The target is a YlxR domain-containing protein from Bacillota: MRNKKIPLRKCIITGERLPKGELLRIAYSKDGALTIDPTGKAPGRGFYIVKSVEACEKAKKKNAIFHQLKMPEQESFYDELIAYVKSLEESTNG

The starting binder is a nanobody: QLQLQESGPGLVKPSETLSLTCTVSGGSVTIAGAVLSWIRQPPGKGLEWIGHILFTETTNYNPSLKNRVTISVDTSKNQFSLKLSSVTAADTAVYYCARENANLGGEESRGQGTLVTVSS

The two are predicted to dock like this:
Amino acid sequence: MRNKKIPLRKCIITGERLPKGELLRIAYSKDGALTIDPTGKAPGRGFYIVKSVEACEKAKKKNAIFHQLKMPEQESFYDELIAYVKSLEESTNG
Amino acid sequence: QLQLQESGPGLVKPSETLSLTCTVSGGSVTIAGAVLSWIRQPPGKGLEWIGHILFTETTNYNPSLKNRVTISVDTSKNQFSLKLSSVTAADTAVYYCARENANLGGEESRGQGTLVTVSS
């Protein structure tokens, strides 16, 4: 495997370390605002997740994201996240 | 070729709303995976992300702009827009619109930029 020169990031949901381009960045602020940040330009702290509807649905069911961030759950964010990732899967499979 | 062009007033008075439009040509403003962004560069400073709208219509804004930002899309005109309310001199900058694609890992196209000066 020759990926030493490609930045790797850990998916907060699965624990996998993958090339950054295969992951979706989520930015968050201490005020509780989360940003779906596909381009990586949003300021602030961030974490990464795999671009998989299945993984995002599992995260919603367990509330893995807000539990790990120690923030109140925002079901609407999971719904927006799942919708966005589903659209990305559809465009790559199209 | 996909091209983006900013338009709007170059001079805005303090406390008023800065309003810019990005006209997209050479393709639809919205396609699957598209991210429509506004970015600015104040004089002598680096680029600052203002916000974006995803093709799913989710909007995200830079928290430092204190909810003064609205980004919207008009598919019938093939445009997207920025409104920044309650401006001050600190909002003087060159403003850019951009379309990016999450599946391509980066920016597809960026406008030439338009200077907006906030002054009495």
């Amino acid at each position: 495997m020759r990926n030493k020169k490609i930045p790797l990031r850990k998916c907060i949901i699965t624990g996998e370390r993958l090339p950054k381009g295969e992951l979706l960045r989520i930015a968050y602020s201490k005020d509780g605002a989360l940003t779906i940040d596909p381009t990586g330009k949003a300021p602030g702290r961030g974490f990464y997740i795999v671009k998989s509807v299945e993984a995002c649905e599992k995260a919603k069911k367990k509330n893995a994201i807000f539990h790990q961030l120690k923030m109140p759950e925002q079901e609407s964010f999971y719904d927006e996240l799942i919708a966005y990732v589903k659209s990305l899967e559809e465009s790559t499979n199209g | 070729q996909l091209q983006l062009q900013e338009s709007g007033p170059g001079l805005v008075k303090p406390s008023e709303t800065l309003s810019l439009t990005c006209t997209v040509s050479g393709g639809s403003v919205t396609i699957a995976g598209a991210v429509l962004s506004w970015i600015r560069q104040p004089p002598g400073k680096g680029l600052e992300w203002i916000g974006h709208i995803l093709f799913t219509e989710t909007t995200n804004y830079n928290p430092s702009l204190k909810n003064r930002v609205t980004i919207s899309v008009d598919t019938s005109k093939n445009q997207f827009s920025l409104k920044l309310s309650s401006v001050t001199a600190a909002d003087t900058a060159v403003y850019y619109c951009a379309r990016e694609n999450a599946n391509l890992g980066g920016e597809e196209s960026r406008g030439q930029g338009t200077l907006v000066t906030v002054s009495s």

The site spans the target's Thr35 and Ile36 on a strand, a loop from Asp37 to Pro43, and a helix bearing Tyr84, Ser87, Leu88 and Ser91. Numbering runs sequentially along each chain, without an antibody scheme. Replaced residues always belong to the binder, and the residues they touch to the target. All structures and effects on binding are computed, not measured.

## Val35→Ala and Phe55→Glu

Val35 in CDR1 rests on the target's Pro38 and Thr39, and Phe55 in CDR2 on Tyr84 and Ser87. Replacing both greatly hurts predicted binding relative to the start. No reliable complex emerges, plausibly because nonpolar contact is lost at both loop and helix.

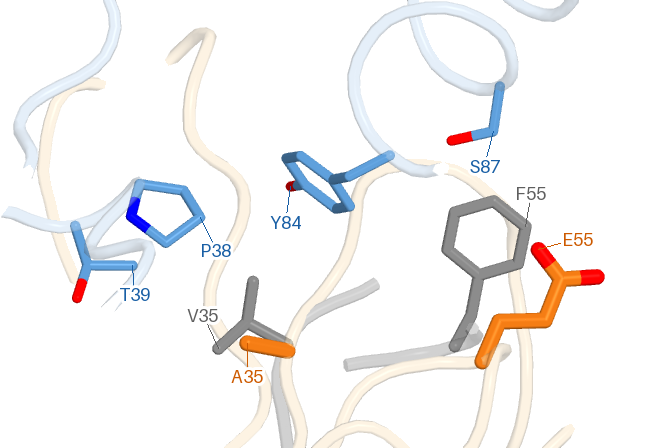
Phe55→Glu and Val35→Ala overlaid on the earlier pose, with old side chains gray, new ones orange, and target Pro38, Thr39, Tyr84 and Ser87 blue. In every panel, a dashed line is a polar contact in that particular model; the text counts only contacts that most of the models share.

## Phe55→Trp

Here only the ring lying against Tyr84 and Ser87 changes. With tryptophan in place, predicted binding falls. The binder's placement becomes uncertain, so the double ring may be too large for this spot.

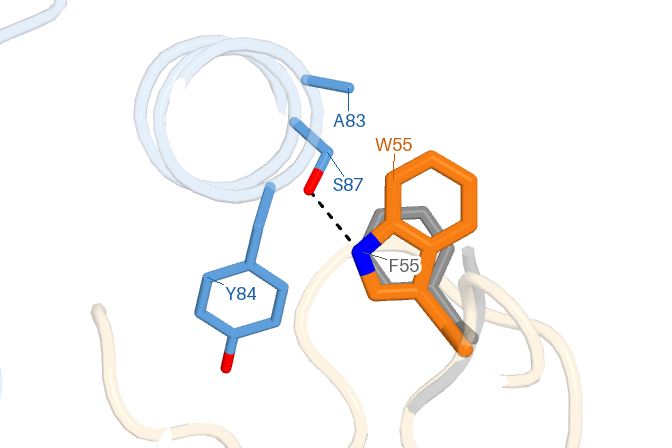
Phe55→Trp beside target Ala83, Tyr84 and Ser87.

## His52→Phe

His52 in CDR2 hydrogen-bonds to the backbone of the target's Ile36. Modelled binding worsens with phenylalanine, and the mutant has no dependable pose. The new ring lacks the nitrogens needed for that bond, a likely cause.

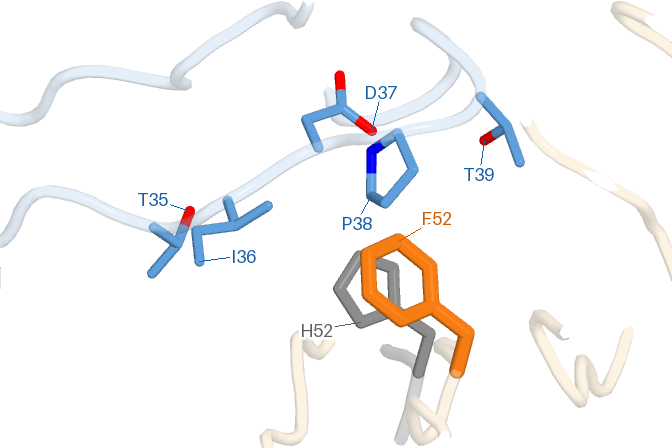
His52→Phe beside target Thr35 through Thr39.

## Asn60→Gly

Asn60 in CDR2 lies against the target's Thr35. When it becomes glycine, predicted binding gets far better, and this mutant becomes the running best. Gly60 only grazes Thr35, so added contact is not the explanation. Glycine may relieve crowding or let the backbone settle more comfortably.

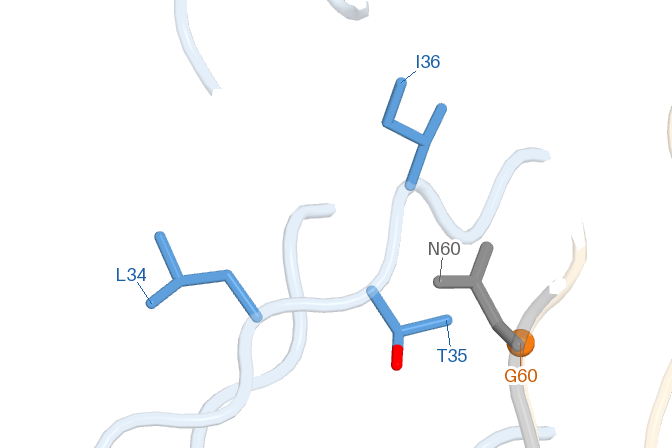
Asn60→Gly beside target Leu34, Thr35 and Ile36.

## Gly60→Leu

Leucine puts a side chain back where Gly60 skims Thr35. This greatly hurts expected binding and leaves no credible complex, supporting the idea that the position benefits from glycine's smallness or flexibility.

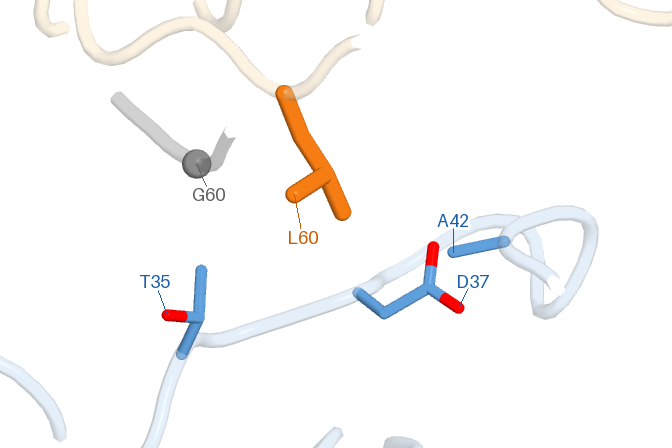
Gly60→Leu beside target Thr35, Asp37 and Ala42.

## Gly33→Tyr, Leu54→Trp, Thr58→Arg and Glu107→Val

Leu54 nestles among the target's Ile36, Pro38 and Tyr84. Gly33 brushes Leu88, Thr58 brushes Glu80, and Glu107 has no steady partner. With these replacements, computed binding falls steeply.

Tyr33 reaches Ser91, Asn93 and Gly94, Trp54 keeps leucine's partners, and Arg58 forms a salt bridge with Glu80. However, the binder shifts and its His52 loses the bond to Ile36, suggesting that the new contacts cannot repay the disturbed fit.

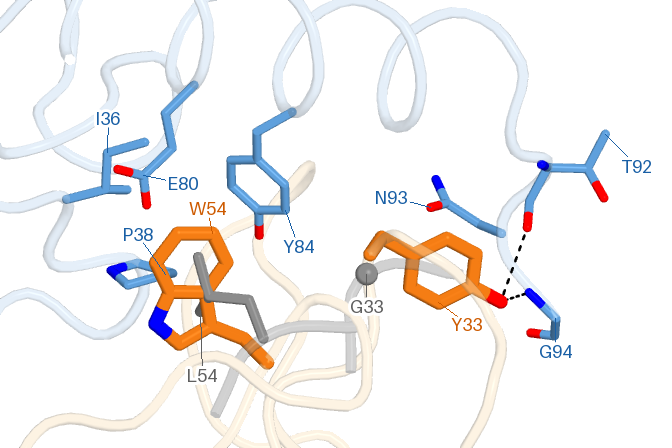
Leu54→Trp and Gly33→Tyr with target Ile36, Pro38, Tyr84, Asn93 and Gly94.

## Gly33→Asp, Gly60→Tyr, Ala102→Trp and Glu107→Arg

Gly33 and Gly60 lightly touch Leu88 and Thr35 respectively, Ala102 in CDR3 sits on Pro38, and Glu107 is unengaged. Predicted binding worsens in this mutant.

Yet Asp33 hydrogen-bonds to Ser91, Tyr60 to Glu80 and Trp102 to Tyr84, and both rings pack broadly. The binder's Pro63 leaves the target's Pro43, but the contacts offer no clear explanation. Giving up Gly60 may contribute.

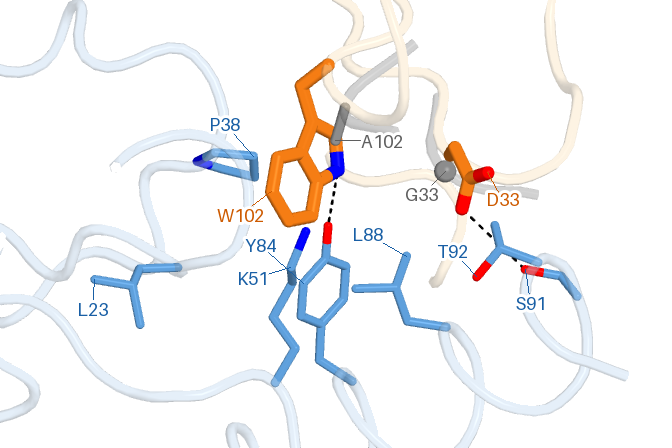
Ala102→Trp and Gly33→Asp with target Pro38, Lys51, Tyr84, Leu88 and Ser91.

## Val35→Leu, Leu54→Gln, Tyr61→Asp and Asn103→Ser

Val35 and Leu54 share the target's Pro38, while Tyr61 grazes Thr35 and Asn103 grazes Leu88 and Thr92. When all four change, modelled binding gets far worse, with no trustworthy pose. Polar glutamine in leucine's hydrophobic seat is one suspect.

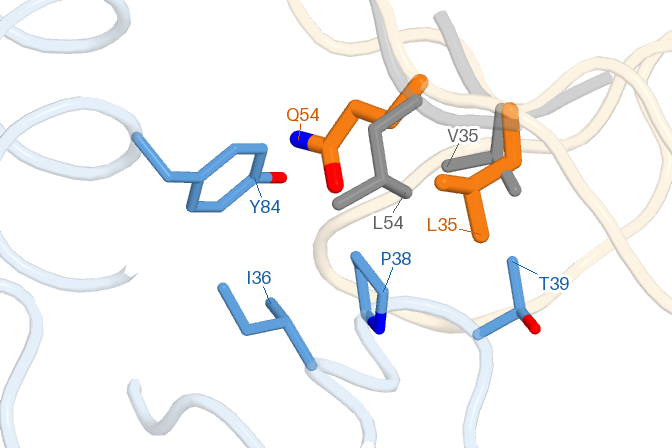
Leu54→Gln and Val35→Leu overlaid on the earlier pose, with target Ile36, Pro38, Thr39 and Tyr84.

## Gly33→Asn, Phe55→Leu, Gly60→Val and Glu100→Leu

The two glycines make only glancing contact, Phe55 covers Tyr84, Ser87 and Leu88, and Glu100 in CDR3 touches Thr39 and pairs with Lys41. These replacements severely hurt predicted binding, and the complex is left uncertain. Leucine cannot keep the salt bridge to Lys41, though losing Gly60 or the ring at 55 could matter as much.

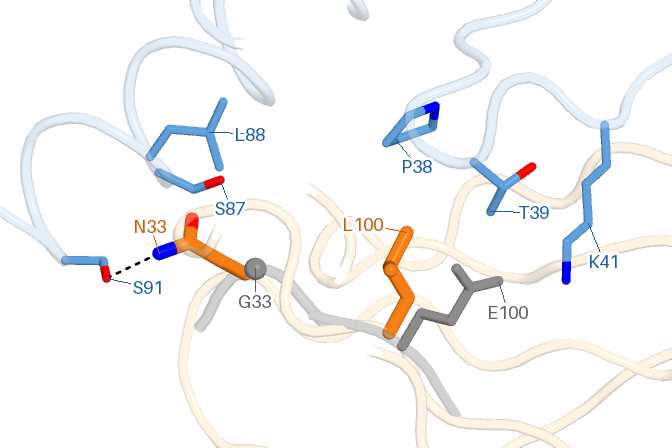
Glu100→Leu and Gly33→Asn with target Thr39, Lys41, Leu88 and Ser91.

## Phe55→His and Leu104→Arg

Phe55 lies along the target's helix, whereas Leu104 has no lasting contact. With histidine and arginine in place, predicted binding rises, and both enter the running best.

His55 preserves the packing against Tyr84, Ser87 and Leu88 and adds a hydrogen bond to Ser87, while Arg104 remains unengaged. A compact polar ring probably suits this partly polar surface, although neither replacement is tested alone.

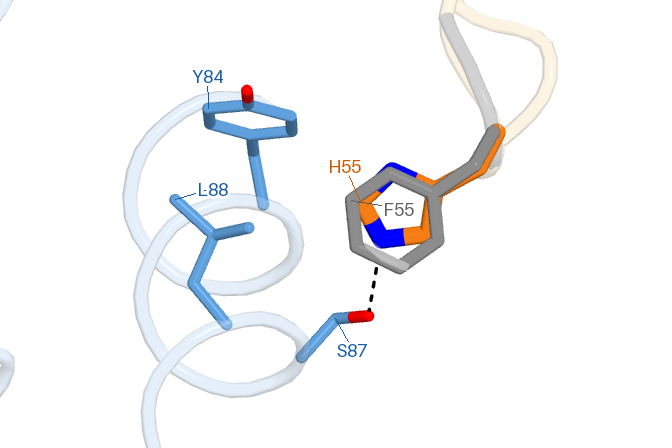
Phe55→His beside target Tyr84, Ser87 and Leu88.

## Ala102→Val

Ala102 meets the target's Pro38. Computed binding roughly holds with valine, and the running best keeps alanine. Val102 touches the same proline, so its extra carbons apparently add little.

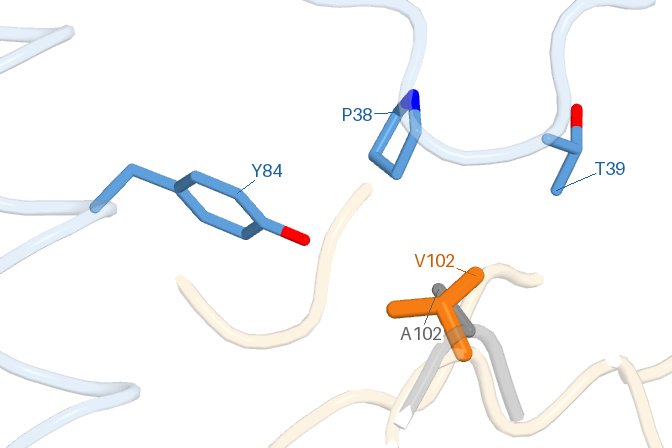
Ala102→Val beside target Pro38, Thr39 and Tyr84.

## His52→Tyr

His52 still bonds to the Ile36 backbone. When tyrosine takes its place, predicted binding gets far worse, and no convincing pose remains. Tyrosine can hydrogen-bond, but its hydroxyl lies much farther out. Taken with the phenylalanine mutant, this suggests a need for both histidine's polarity and its short reach.

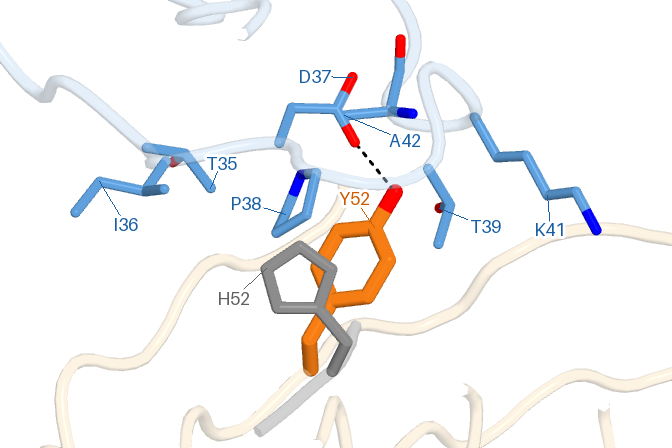
His52→Tyr beside target Thr35 through Thr39, Lys41 and Ala42.

## Gly33→Glu, Val35→Ile, Thr56→Ile and Tyr61→Trp

Val35 contacts Pro38 and Thr39, and Thr56 contacts Tyr84. Gly33 just reaches Leu88, as Tyr61 does Thr35. The combination greatly hurts modelled binding.

Both isoleucines keep the old partners, and Ile56 adds Ala83. But the binder's His55 loses its hold on Tyr84 and Ser87, hydrogen bond included, perhaps displaced by the added bulk nearby.

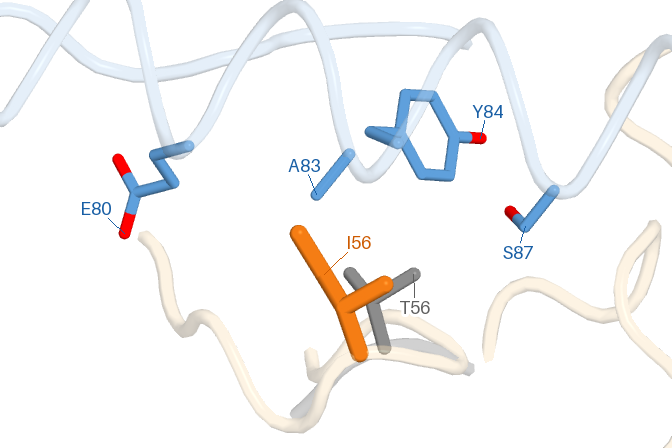
Thr56→Ile beside target Glu80, Ala83, Tyr84 and Ser87.

## Val35→Tyr, Leu54→Tyr, Thr56→Ser and Ala102→Val

Val35, Leu54 and Ala102 converge on the target's Pro38, and Thr56 leans on Tyr84. With these four replacements in place, predicted binding drops a long way, and the binder cannot be placed with confidence. Valine at 102 is tolerated alone, so suspicion falls on the others, especially the two tyrosines, which may crowd the proline.

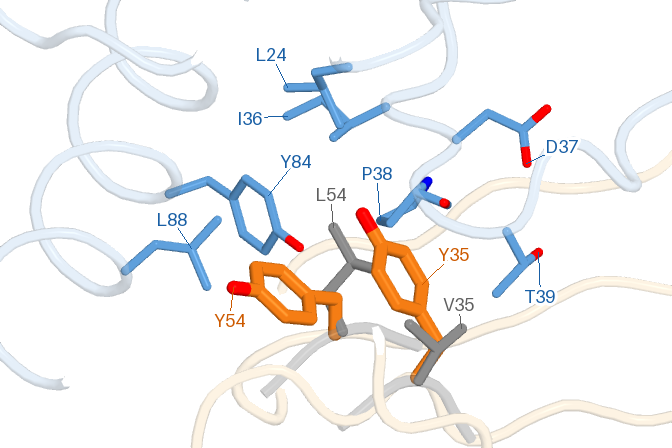
Leu54→Tyr and Val35→Tyr overlaid on the earlier pose, with target Ile36, Pro38, Thr39, Tyr84 and Leu88.

## Leu54→Lys, Thr58→Val, Asn103→Ser and Glu108→Ser

Leu54 spans Ile36, Pro38 and Tyr84, Thr58 and Asn103 make marginal contacts, and Glu108 forms a salt bridge with Lys41. Expected binding worsens sharply in this mutant.

The binder adopts a different pose, in which Lys54 merely brushes Leu34 and the other three find no steady partner. The cost of burying a charge in a hydrophobic patch is a likely contributor.

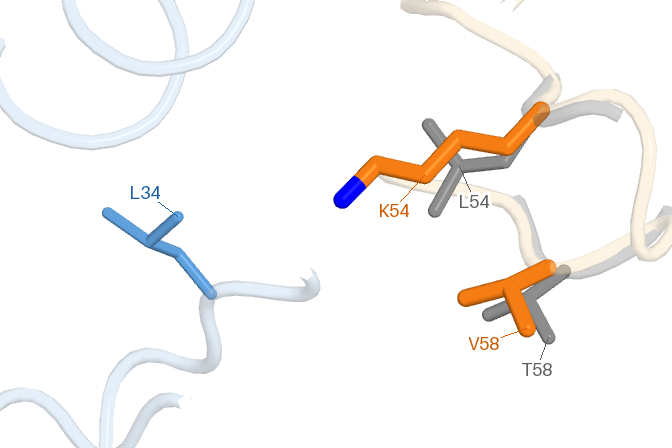
Leu54→Lys and Thr58→Val near target Leu34, with the old binder overlaid on the new pose.

## Ala32→Val, Ala102→Val, Asn103→Leu and Glu108→Asp

Ala32 skims the target's Ser91, and Asn103 both Leu88 and Ser91. Ala102 sits on Pro38, while Glu108 pairs with Lys41. When all four change, predicted binding gets better, and the mutant becomes the running best.

Val32 now packs against Ser91 and Leu103 against Leu88, while Val102 stays on Pro38. The binder's Val35 and His55 lose their packing with Pro38 and Leu88 respectively. Asp108 gives up the salt bridge, but the binder's Arg110 also no longer sits near the like-charged Lys41. Fuller coverage of the helix and less repulsion may both help, though no single replacement can be credited.

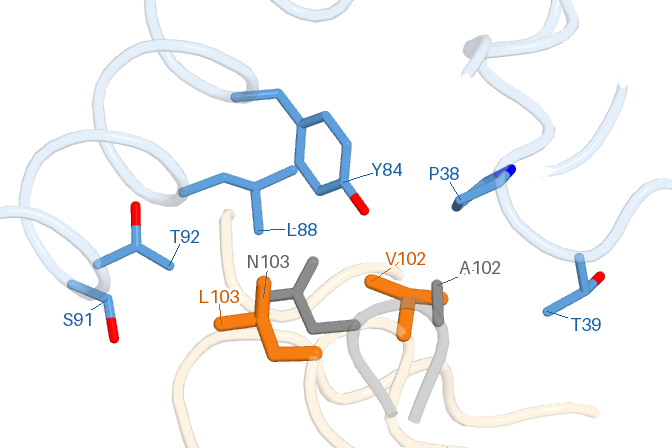
Asn103→Leu and Ala102→Val with target Pro38, Tyr84, Leu88 and Ser91.

## Leu103→Ser

Leu103 rests on the target's Leu88. Serine hardly changes computed binding, and the running best keeps leucine. Ser103 only grazes Leu88, but the binder's His55 regains that residue and its Val35 regains Pro38, which may offset the loss.

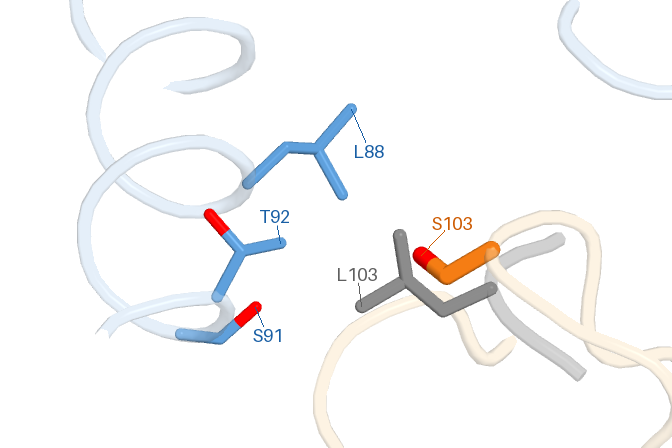
Leu103→Ser beside target Leu88, Ser91 and Thr92.

## Val32→Trp, Leu54→Tyr, His55→Gln and Thr58→Arg

Val32 lies on Ser91, Leu54 fills the patch around Pro38, His55 holds Tyr84 and Ser87, and Thr58 brushes Ile36 and Glu80. With these replaced, modelled binding falls steeply and no reliable pose is found. Added bulk at 32 and 54, or loss of the ring at 55, could be responsible.

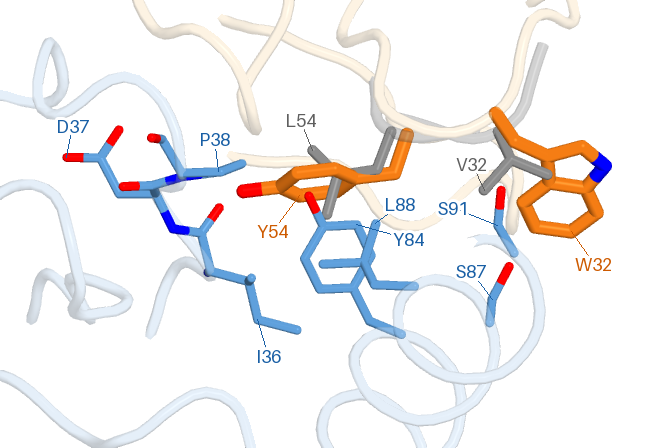
Val32→Trp and Leu54→Tyr overlaid on the earlier pose, with target Ile36, Pro38, Tyr84, Leu88 and Ser91.

## What the target favors

The best design overall carries Ala32→Val, Phe55→His, Asn60→Gly, Ala102→Val, Asn103→Leu, Leu104→Arg and Glu108→Asp. It is predicted to bind far better than the start, with a confidently modelled interface.

Its sequence is: QLQLQESGPGLVKPSETLSLTCTVSGGSVTIVGAVLSWIRQPPGKGLEWIGHILHTETTGYNPSLKNRVTISVDTSKNQFSLKLSSVTAADTAVYYCARENVLRGGEDSRGQGTLVTVSS

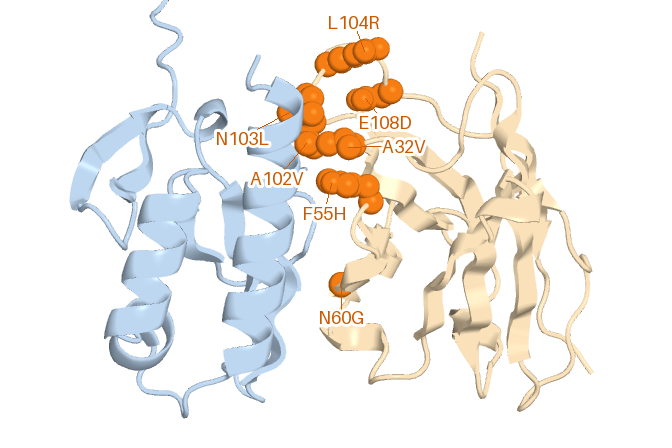
The whole final complex, with the target pale blue, the binder pale orange, and side chains that differ from the start as orange spheres.

The predictions favor an interface centered on the binder's CDR2: histidine at 52 bonding to the target's Ile36 backbone, leucine at 54 among Ile36, Pro38 and Tyr84, a compact polar ring at 55 bonding to Ser87, and threonine at 56 against Tyr84. Glycine at 60 gives the clearest predicted gain while making almost no contact.

Along the target's loop, the favored binder keeps small nonpolar residues at 35 and 102, an acid at 100 opposite Lys41, and its framework Trp49 and Asn62 against Pro43. Modest hydrophobic side chains at 32 and 103 suit the helix, although 103 also accepts serine. The predictions argue against larger rings at 52 or 55 and against bulk at 60. On the less direct evidence of combined replacements, they also disfavor polar, charged or aromatic residues at 54, and extra contacts that come at the expense of the hydrogen bonds from the binder's His52 and His55.